# Mutating a nanobody against a RelE/StbE family toxin

The target is a type II toxin-antitoxin system mRNA interferase toxin of the RelE/StbE family, from Candidatus Peregrinibacteria.

Target sequence: MRIRIINTLPKFDKNWDSLSKESQTRAFKTIELFRVNPLHPSLRLHRLHGHLKKYWSISVDLHIRIILRFEGDTAHFFSIGTHALYKKK

Starting nanobody (VHH), numbered sequentially along the chain: QVQLVESGGGLVQAGGSLRLSCTASGRTLSNFSVAWFRQAPGKEREFLATVFFSDGETYYMDSVKGRFTISRDKGKNTVYLQMDSLKPEDTAVYYCTATLQSRISARYWGQGTQVTVSS

Co-folded model of the target and the binder:
């Protein structure tokens, strides 16, 4: 698996802006690892279940996750945060 | 916005060393990650190492760990790749890339520098 392009959606951008500086730095390092090694164990990349089966999750830390979808060699980042994972959208 | 220029490539005998440089212009690298990739003829581009310019943290691909060292010079807006114990299999065009922390969807690439390792 190789990621050539990361596209961020408006909700992800809003979520990003609301993170603490520390969380943004950790997320940045997580995303750069995802670019070059998306199967790295620390990312805990896994497909979501149920009505969210088209989506995947990677972990920034114990609390913060990124929700994404793959399209060819592009990863589309939909949201980042703790509670964004449980809300519609 | 950011232009990256690689230098330091050339011809070297097996077992030798080279130091590659990647210098940025247009903006400082202070909030970037910078990575080295290489592409050998007929192969796909391969990641080698990353440094986070803010704190100097690094990450290496296992295949080059111990032989290659990535580092940064904040004052010169430059990232280096020190390559030791070179092998003919290291022959490739070497590229640097930069990714901005605030716009992770944007990635900048240099034009590359050729490294040729003779046996």
């Amino acid at each position: 698996m190789r990621i050539r392009i990361i596209n961020t959606l408006p909700k992800f951008d809003k979520n990003w802006d609301s993170l603490s500086k520390e969380s943004q730095t950790r997320a940045f390092k997580t995303i750069e690892l995802f670019r070059v090694n998306p199967l790295h164990p620390s990312l805990r990349l896994h497909r979501l279940h149920g009505h969210l089966k088209k989506y995947w999750s990677i972990s920034v830390d114990l609390h913060i996750r990124i929700i994404l979808r793959f399209e060819g060699d592009t990863a589309h980042f939909f949201s980042i945060g703790t509670h964004a994972l449980y809300k519609k959208k | 916005q950011v232009q990256l220029v690689e230098s330091g490539g050339g011809l070297v005998q097996a077992g030798g060393s080279l130091r590659l440089s990647c210098t940025a212009s247009g903006r400082t690298l202070s909030n970037f990650s910078v990575a080295w990739f290489r592409q050998a003829p007929g192969k796909e581009r391969e990641f080698l190492a990353t440094v986070f310019f803010s704190d100097g943290e690094t990450y290496y691909m296992d295949s080059v760990k111990g032989r290659f060292t990535i580092s940064r010079d904040k004052g010169k807006n430059t990232v280096y790749l020190q390559m030791d114990s070179l092998k003919p299999e290291d022959t490739a065009v070497y590229y640097c890339t930069a990714t901005l922390q605030s716009r992770i969807s944007a990635r900048y690439w240099g034009q590359g520098t050729q490294v040729t390792v003779s046996s």

All structures here, and all verdicts on whether a mutation strengthens, weakens or maintains binding, come from computation rather than measurement.

## Step 1: S33Y, T99K and S105W

The first step combines S33Y in CDR1 with T99K and S105W in CDR3. Predicted affinity is far lower than for the starting design, which remains the reference, the best design so far.

In the reference, the binder's S33 and T99 both lie against target F28 and hydrogen-bond to target E32, while S105 only grazes target I6 and R35. The variant cannot be placed on the target reliably, so its contacts are unknown. All three replacements are bulkier, and crowding is a plausible cause, though no single mutation can be blamed.

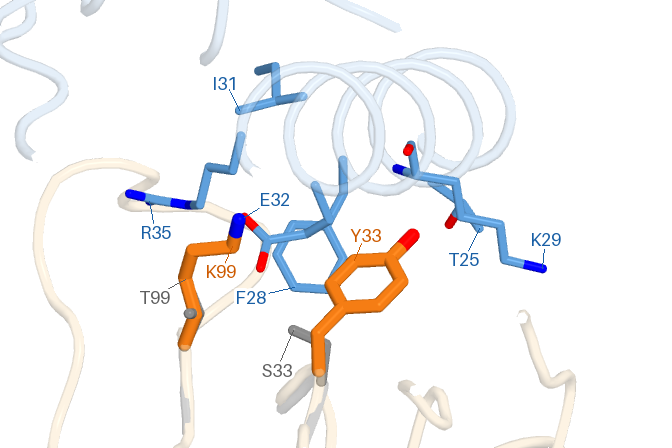
S33Y and T99K, with the variant laid onto the earlier pose near target F28, K29 and E32; old side chains are gray, new ones orange and target residues blue. In every panel, a dashed line is a polar contact in that particular model; the text goes by what most predictions agree on, which may be fewer bonds.

## Step 2: E57F

With E57F in CDR2, the modelled interface deteriorates, and the mutation is dropped.

The binder's E57 packs against K29, on a target helix, and forms a salt bridge with it. Glutamate can meet both the hydrocarbon stem and the charged tip of a lysine. Phenylalanine has no charge to offer and makes only glancing contact, so the lost ion pair probably explains the result.

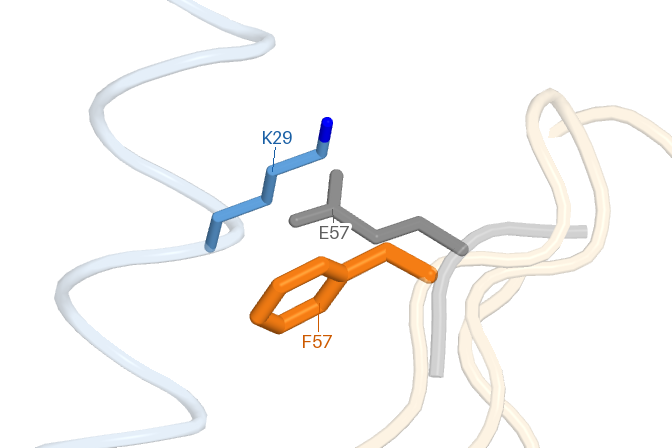
E57F beside target K29.

## Step 3: S33A, T58A and R107Q

S33A in CDR1, T58A in CDR2 and R107Q in CDR3 are made together. Predicted affinity is higher, and this variant becomes the reference.

The binder's A33 gives up serine's hydrogen bond to target E32 but still rests on F28. Position 58 has no lasting contact before or after. R107 sat near target R35, positive charge beside positive charge, and neutral glutamine removes that pairing without making a steady contact of its own.

Elsewhere, the binder's Y59 loses a hydrogen bond to target N37 and gains packing on E32, and framework M61 reaches target V36. Relief of repulsion is a reasonable explanation for the gain, but the three mutations are not tested separately.

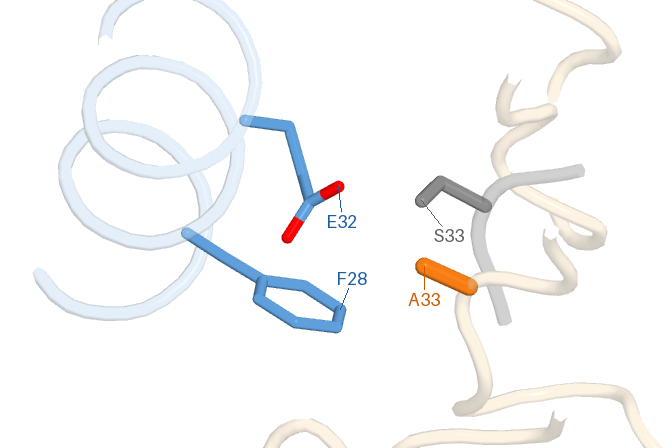
S33A with target F28 and E32.

## Step 4: S102N

Next comes S102N in CDR3, for which predicted affinity is lower. The reference keeps its serine.

The binder's S102 brushes target W16, D17 and Q24, and asparagine brushes only W16 and Q24. The neighbouring binder residue, Q101, also stops packing on Q24. The larger side chain may therefore disturb the way the loop sits, although the contact changes are small.

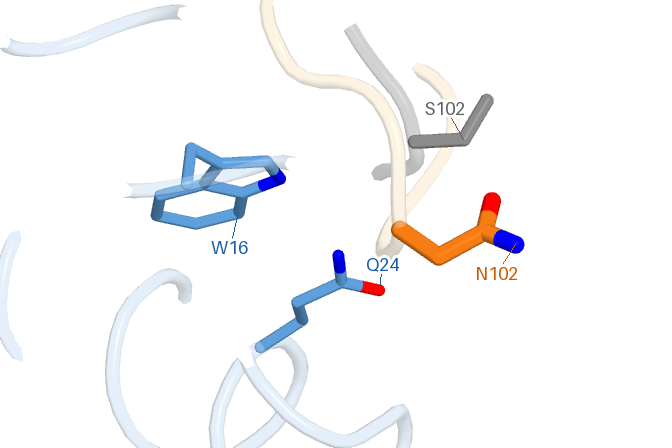
S102N near target W16 and Q24.

## Step 5: T50I and S105T

Pairing T50I in CDR2 with S105T in CDR3 leaves the modelled interface about as good as before. Neither is carried forward.

Isoleucine at binder position 50 packs on target E32, as threonine did. At position 105, serine's faint contact with target T8 becomes proper packing on N7 and T8. Other contacts are traded: the binder's Y59 recovers its hydrogen bond to target N37, for example, while E57 no longer packs on K29. The gains and losses may simply cancel.

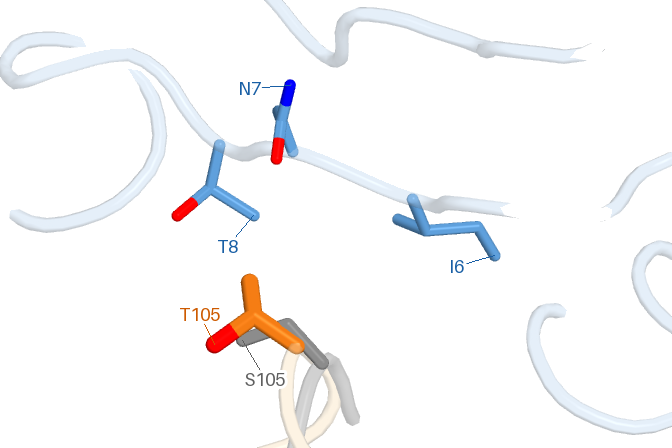
S105T near target I6, N7 and T8, with the old binder laid onto the new pose.

## Step 6: F32L and Y59G

When F32L in CDR1 accompanies Y59G in CDR2, the modelled interface deteriorates sharply, and the reference stands.

Binder position 32 hardly reaches target F28 with either side chain. Y59, by contrast, spreads its ring over target E32, L33 and V36, and glycine keeps none of these contacts. Framework E44 also loses a salt bridge to target R4. Uncovering the hydrophobic patch at L33 and V36 is the likelier cause, though F32L could contribute by altering CDR1.

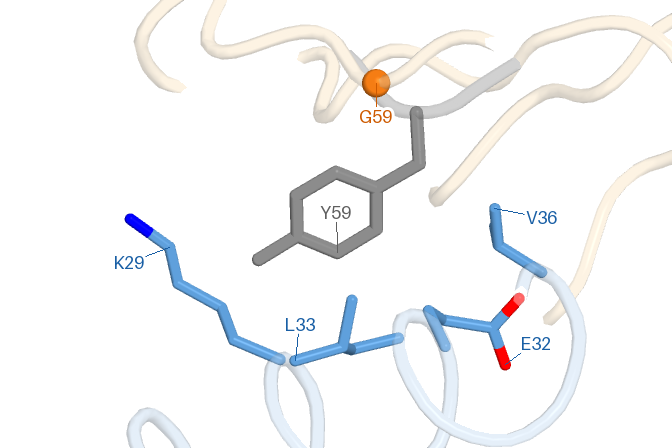
Y59G opposite target K29, E32, L33 and V36.

## Step 7: S54D and S105N

This step introduces S54D in CDR2 and S105N in CDR3. The modelled interface improves, and both mutations enter the reference.

Binder position 54 has no steady target contact as serine or aspartate, and position 105 merely exchanges a light touch on target T8 for one on I6. Around them, the binder's Y59 gains a hydrogen bond to target N37 and packing on H40 while leaving E32. T99 now packs on E32, and M61 leaves V36.

The mutated residues' own contacts do not explain the gain. Added negative charge might suit a target face bearing K29 and R35, but that is conjecture.

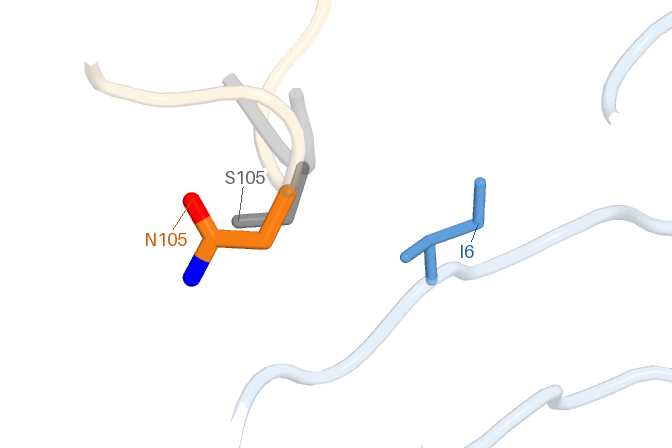
S105N near target I6, with the old binder laid onto the new pose.

## Step 8: D55T, Q101Y and I104F

D55T in CDR2 is combined with Q101Y and I104F in CDR3. Predicted affinity is much lower, so all three are discarded.

Threonine at binder position 55 forfeits aspartate's salt bridge to target K29. Y101 packs on target F28, as glutamine did. The binder's I104 nestled among target T8, F12, F28, I31 and F77, with a backbone hydrogen bond to R35. Phenylalanine adds W16 but loses F12, F77 and that bond.

A flat ring may fit this hydrophobic site less well than a branched chain, but its effect cannot be separated from those of the other two mutations.

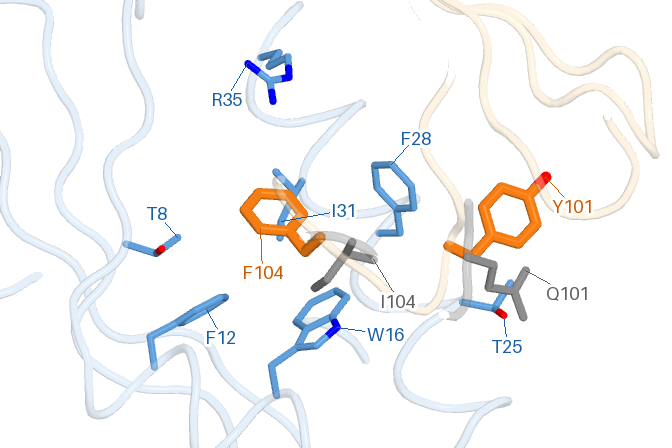
I104F and Q101Y among target F12, W16, F28 and I31, with the old binder laid onto the new pose.

## Step 9: Y59M and I104W

For Y59M in CDR2 together with I104W in CDR3, predicted affinity is lower, and the reference is unchanged.

Methionine at binder position 59 retains only target L33, losing tyrosine's contacts with V36 and H40 and its hydrogen bond to N37. W104 preserves the backbone bond to target R35 and reaches I6 and W16, but lets go of F28 and F77. Both replacements are hydrophobic, which suggests that shape matters as well as oiliness at one or both sites.

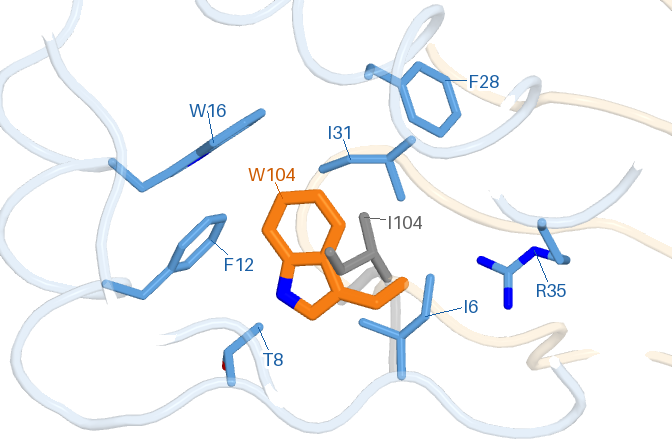
I104W among target I6, T8, F12, W16, F28, I31 and R35.

## Step 10: Q107E

The single mutation Q107E in CDR3 improves the modelled interface and gives a new reference.

By this point the binder's Q107 packs on target R35. Glutamate has no steady contact with the target, and the nanobody shifts its pose. Framework E44 now packs on target R4, though it also approaches the like-charged D73, and framework F47 packs on R35. Y59 loses target N37 and H40.

Position 107 has gone from positive to neutral to negative, with a predicted gain each time. That fits a long-range attraction to the basic surface around R35, but no salt bridge forms, and the benefit may equally lie in the altered pose.

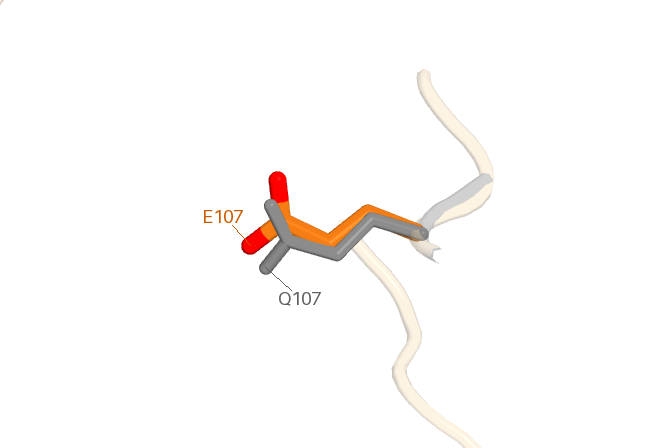
Q107E, with the old binder laid onto the new pose and no target residue near enough to be drawn.

## Step 11: T50S, T99A and I104L

T50S in CDR2 joins T99A and I104L in CDR3, and the modelled interface deteriorates greatly. None is kept.

In the current reference, the binder's T50 both hydrogen-bonds to target E32 and packs on it; serine preserves only the bond. A99 scarcely reaches target F28, on which threonine rested. L104 contacts the same target residues as I104 now does, namely F12, W16 and F28, but the adjacent N105 loses a hydrogen bond to target D13. Several small losses of fit may be adding up.

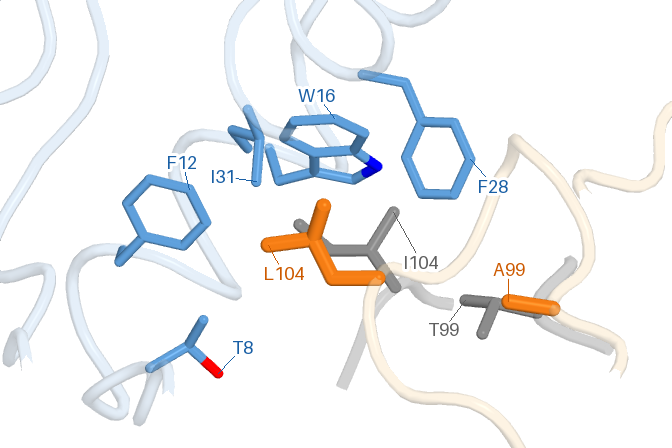
I104L and T99A with target F12, W16, F28 and I31.

## Step 12: T99V

With T99V in CDR3, predicted affinity is essentially unchanged, and the reference retains threonine.

Valine has nearly the same shape as threonine, with a methyl group in place of the hydroxyl, and it packs on target F28 just as threonine does. In this pose, binder position 99 appears to need a compact, branched side chain more than a polar group.

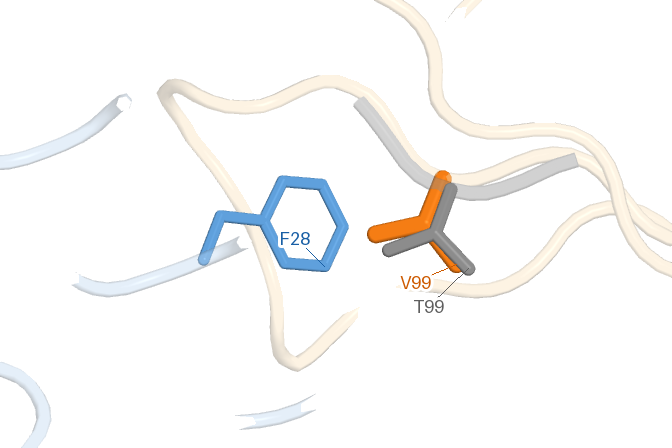
T99V against target F28.

## Step 13: T50G, D55E and E57D

Three CDR2 mutations, T50G, D55E and E57D, are made at once. Predicted affinity falls steeply, and the variant is set aside.

Glycine at binder position 50 loses both packing and hydrogen bonding to target E32, although the binder's Y59 picks up a bond to that residue while leaving L33. E55 maintains the salt bridge to target K29. D57 is one carbon shorter than glutamate and no longer holds K29, so the same charge evidently does not guarantee the same contact. The losses at 50 and 57 are the likeliest causes.

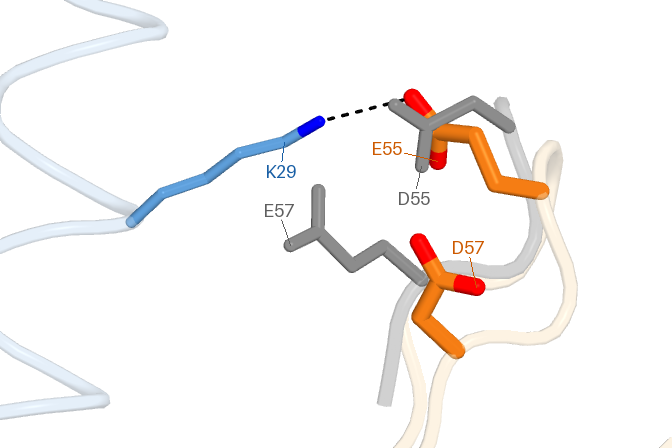
D55E and E57D around target K29.

## Step 14: F52L, Y59R and I104G

F52L and Y59R in CDR2 are tried with I104G in CDR3. Predicted affinity is far lower, and the reference holds.

No dependable pose emerges, so only the former contacts can be described. The binder's F52 covered target F28, K29 and E32; Y59 covered K29, E32, L33 and V36; and I104 lay against F12, W16 and F28. Removing two rings and a branched chain probably strips away much of the packing, and arginine brings positive charge toward K29.

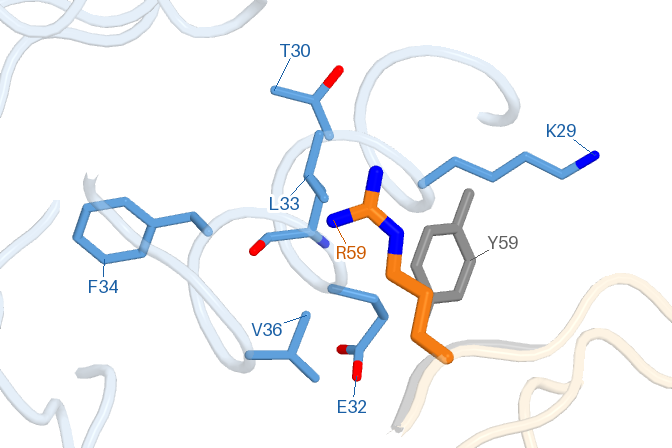
Y59R near target K29, E32, L33 and V36, with the variant laid onto the earlier pose.

## Step 15: F52S, D55Y and Q101F

Under F52S and D55Y in CDR2 plus Q101F in CDR3, the modelled interface deteriorates severely. The mutations are not retained.

The variant's placement is again too uncertain to read. Serine lacks the ring of the binder's F52, and tyrosine lacks the charge with which D55 paired with target K29. In the reference, Q101 packs on target Q24, T25 and F28 and hydrogen-bonds to T25 and the backbone of K21, while its own backbone bonds to W16. Phenylalanine cannot supply the side-chain hydrogen bonds. Any of these changes could matter.

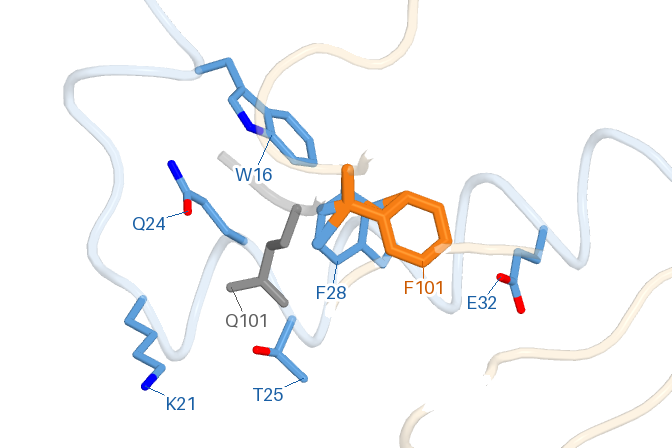
Q101F with target W16, K21, Q24, T25 and F28.

## Step 16: D55Y

Taken alone, D55Y in CDR2 lowers predicted affinity, and aspartate stays.

The binder's Y55 packs on target T25 and K29, but this apparently fails to repay the lost salt bridge. The setback is smaller than in step 15, implying that F52S, Q101F or both added to that decline.

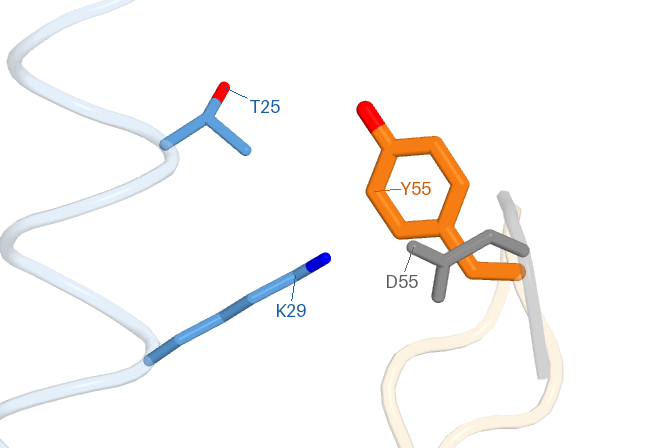
D55Y beside target T25 and K29.

## Step 17: S102L

S102L in CDR3 makes the modelled interface deteriorate markedly and is not adopted.

Leucine only skims target W16 and Q24, and loses serine's light contact with D17. The pose shifts: the binder's Y59 regains target N37 and H40, while framework E44 loses its packing and salt bridge with R4. Since polar asparagine and nonpolar leucine both fare worse than serine, size or loop geometry seems to be the constraint.

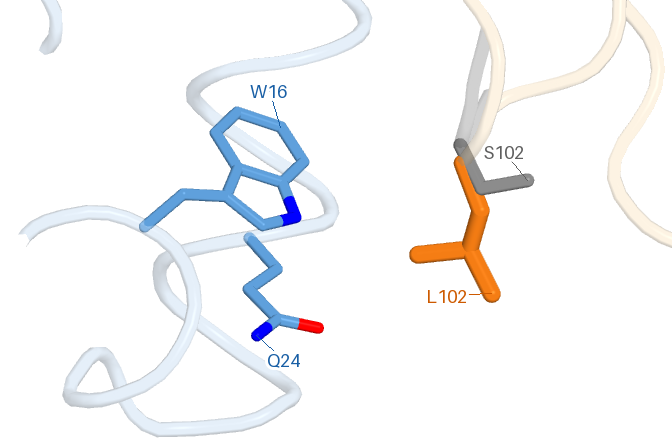
S102L near target W16 and Q24, with the old binder laid onto the new pose.

## Step 18: D55E

Predicted affinity with D55E in CDR2 stays about level, and the reference is left as it is.

Either acid at binder position 55 forms the salt bridge to target K29, so charge seems more important here than exact length. This also points to T50G, E57D or both as the source of the decline in step 13.

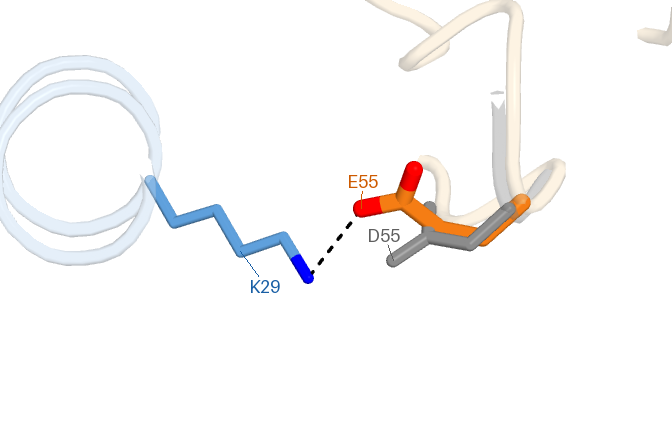
D55E with target K29.

## Step 19: T99I and S102R

With T99I and S102R, both in CDR3, predicted affinity is much lower, and neither is carried forward.

The binder's I99 still packs on target F28, while R102 just grazes W16. I104 gains target T8 and I31, but CDR2 loosens: T50 loses its contacts with E32, and E57 stops packing on K29. The result agrees with the other enlargements of position 102, although the extra bulk at 99 may share responsibility.

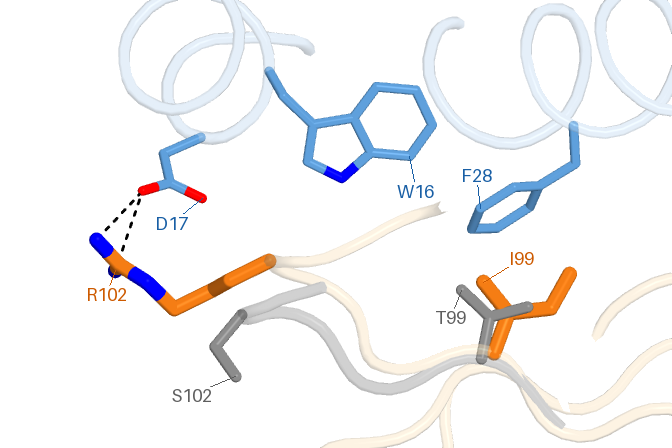
S102R and T99I near target W16, D17 and F28, with the old binder laid onto the new pose.

## The resulting design

The best design overall is the reference from step 10, which carries S33A, S54D, T58A, S105N and R107E. Its predicted affinity is far higher than that of the starting nanobody, and its interface is modelled with confidence.

Final sequence: QVQLVESGGGLVQAGGSLRLSCTASGRTLSNFAVAWFRQAPGKEREFLATVFFDDGEAYYMDSVKGRFTISRDKGKNTVYLQMDSLKPEDTAVYYCTATLQSRINAEYWGQGTQVTVSS

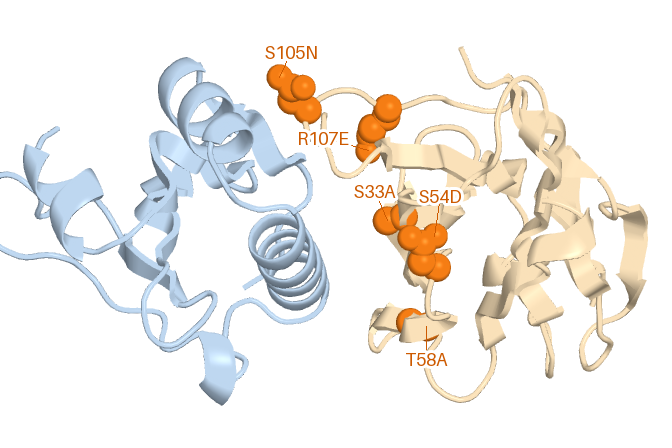
The whole final complex, with the target pale blue, the binder pale orange and the side chains that differ from the start shown as orange spheres.

## What the target wants from a binder

The predictions favor close packing on the target's helical face. Target F28 is the hub, touched by binder A33, F52, T99, Q101 and I104. Small residues suit position 33, and threonine or valine suits 99. Aromatic rings at 52 and 59 cover the target from F28 to V36, supported by framework F47 and M61, while isoleucine at 104 meets F12 and W16. The support for F52, Y59 and I104 comes from their contacts and from combined mutations, so their individual worth is uncertain.

Acidic side chains are favored opposite the target's basic residues. Target K29 is best met by aspartate or glutamate at 55 and glutamate at 57, and framework E44 pairs with target R4. Glutamate is also preferred at 107, even without a direct contact. Hydrogen bonds complete the modelled fit, from binder T50 to target E32, N31 to K21, Q101 to W16, K21 and T25, and N105 to D13.

The predictions argue against exchanging the acids at K29 for aromatic rings, stripping side chains from the main packing positions, and enlarging S102, which is sensitive despite hardly touching the target. They also suggest avoiding positive charge near target R35 and adding bulk at several closely fitted positions at once.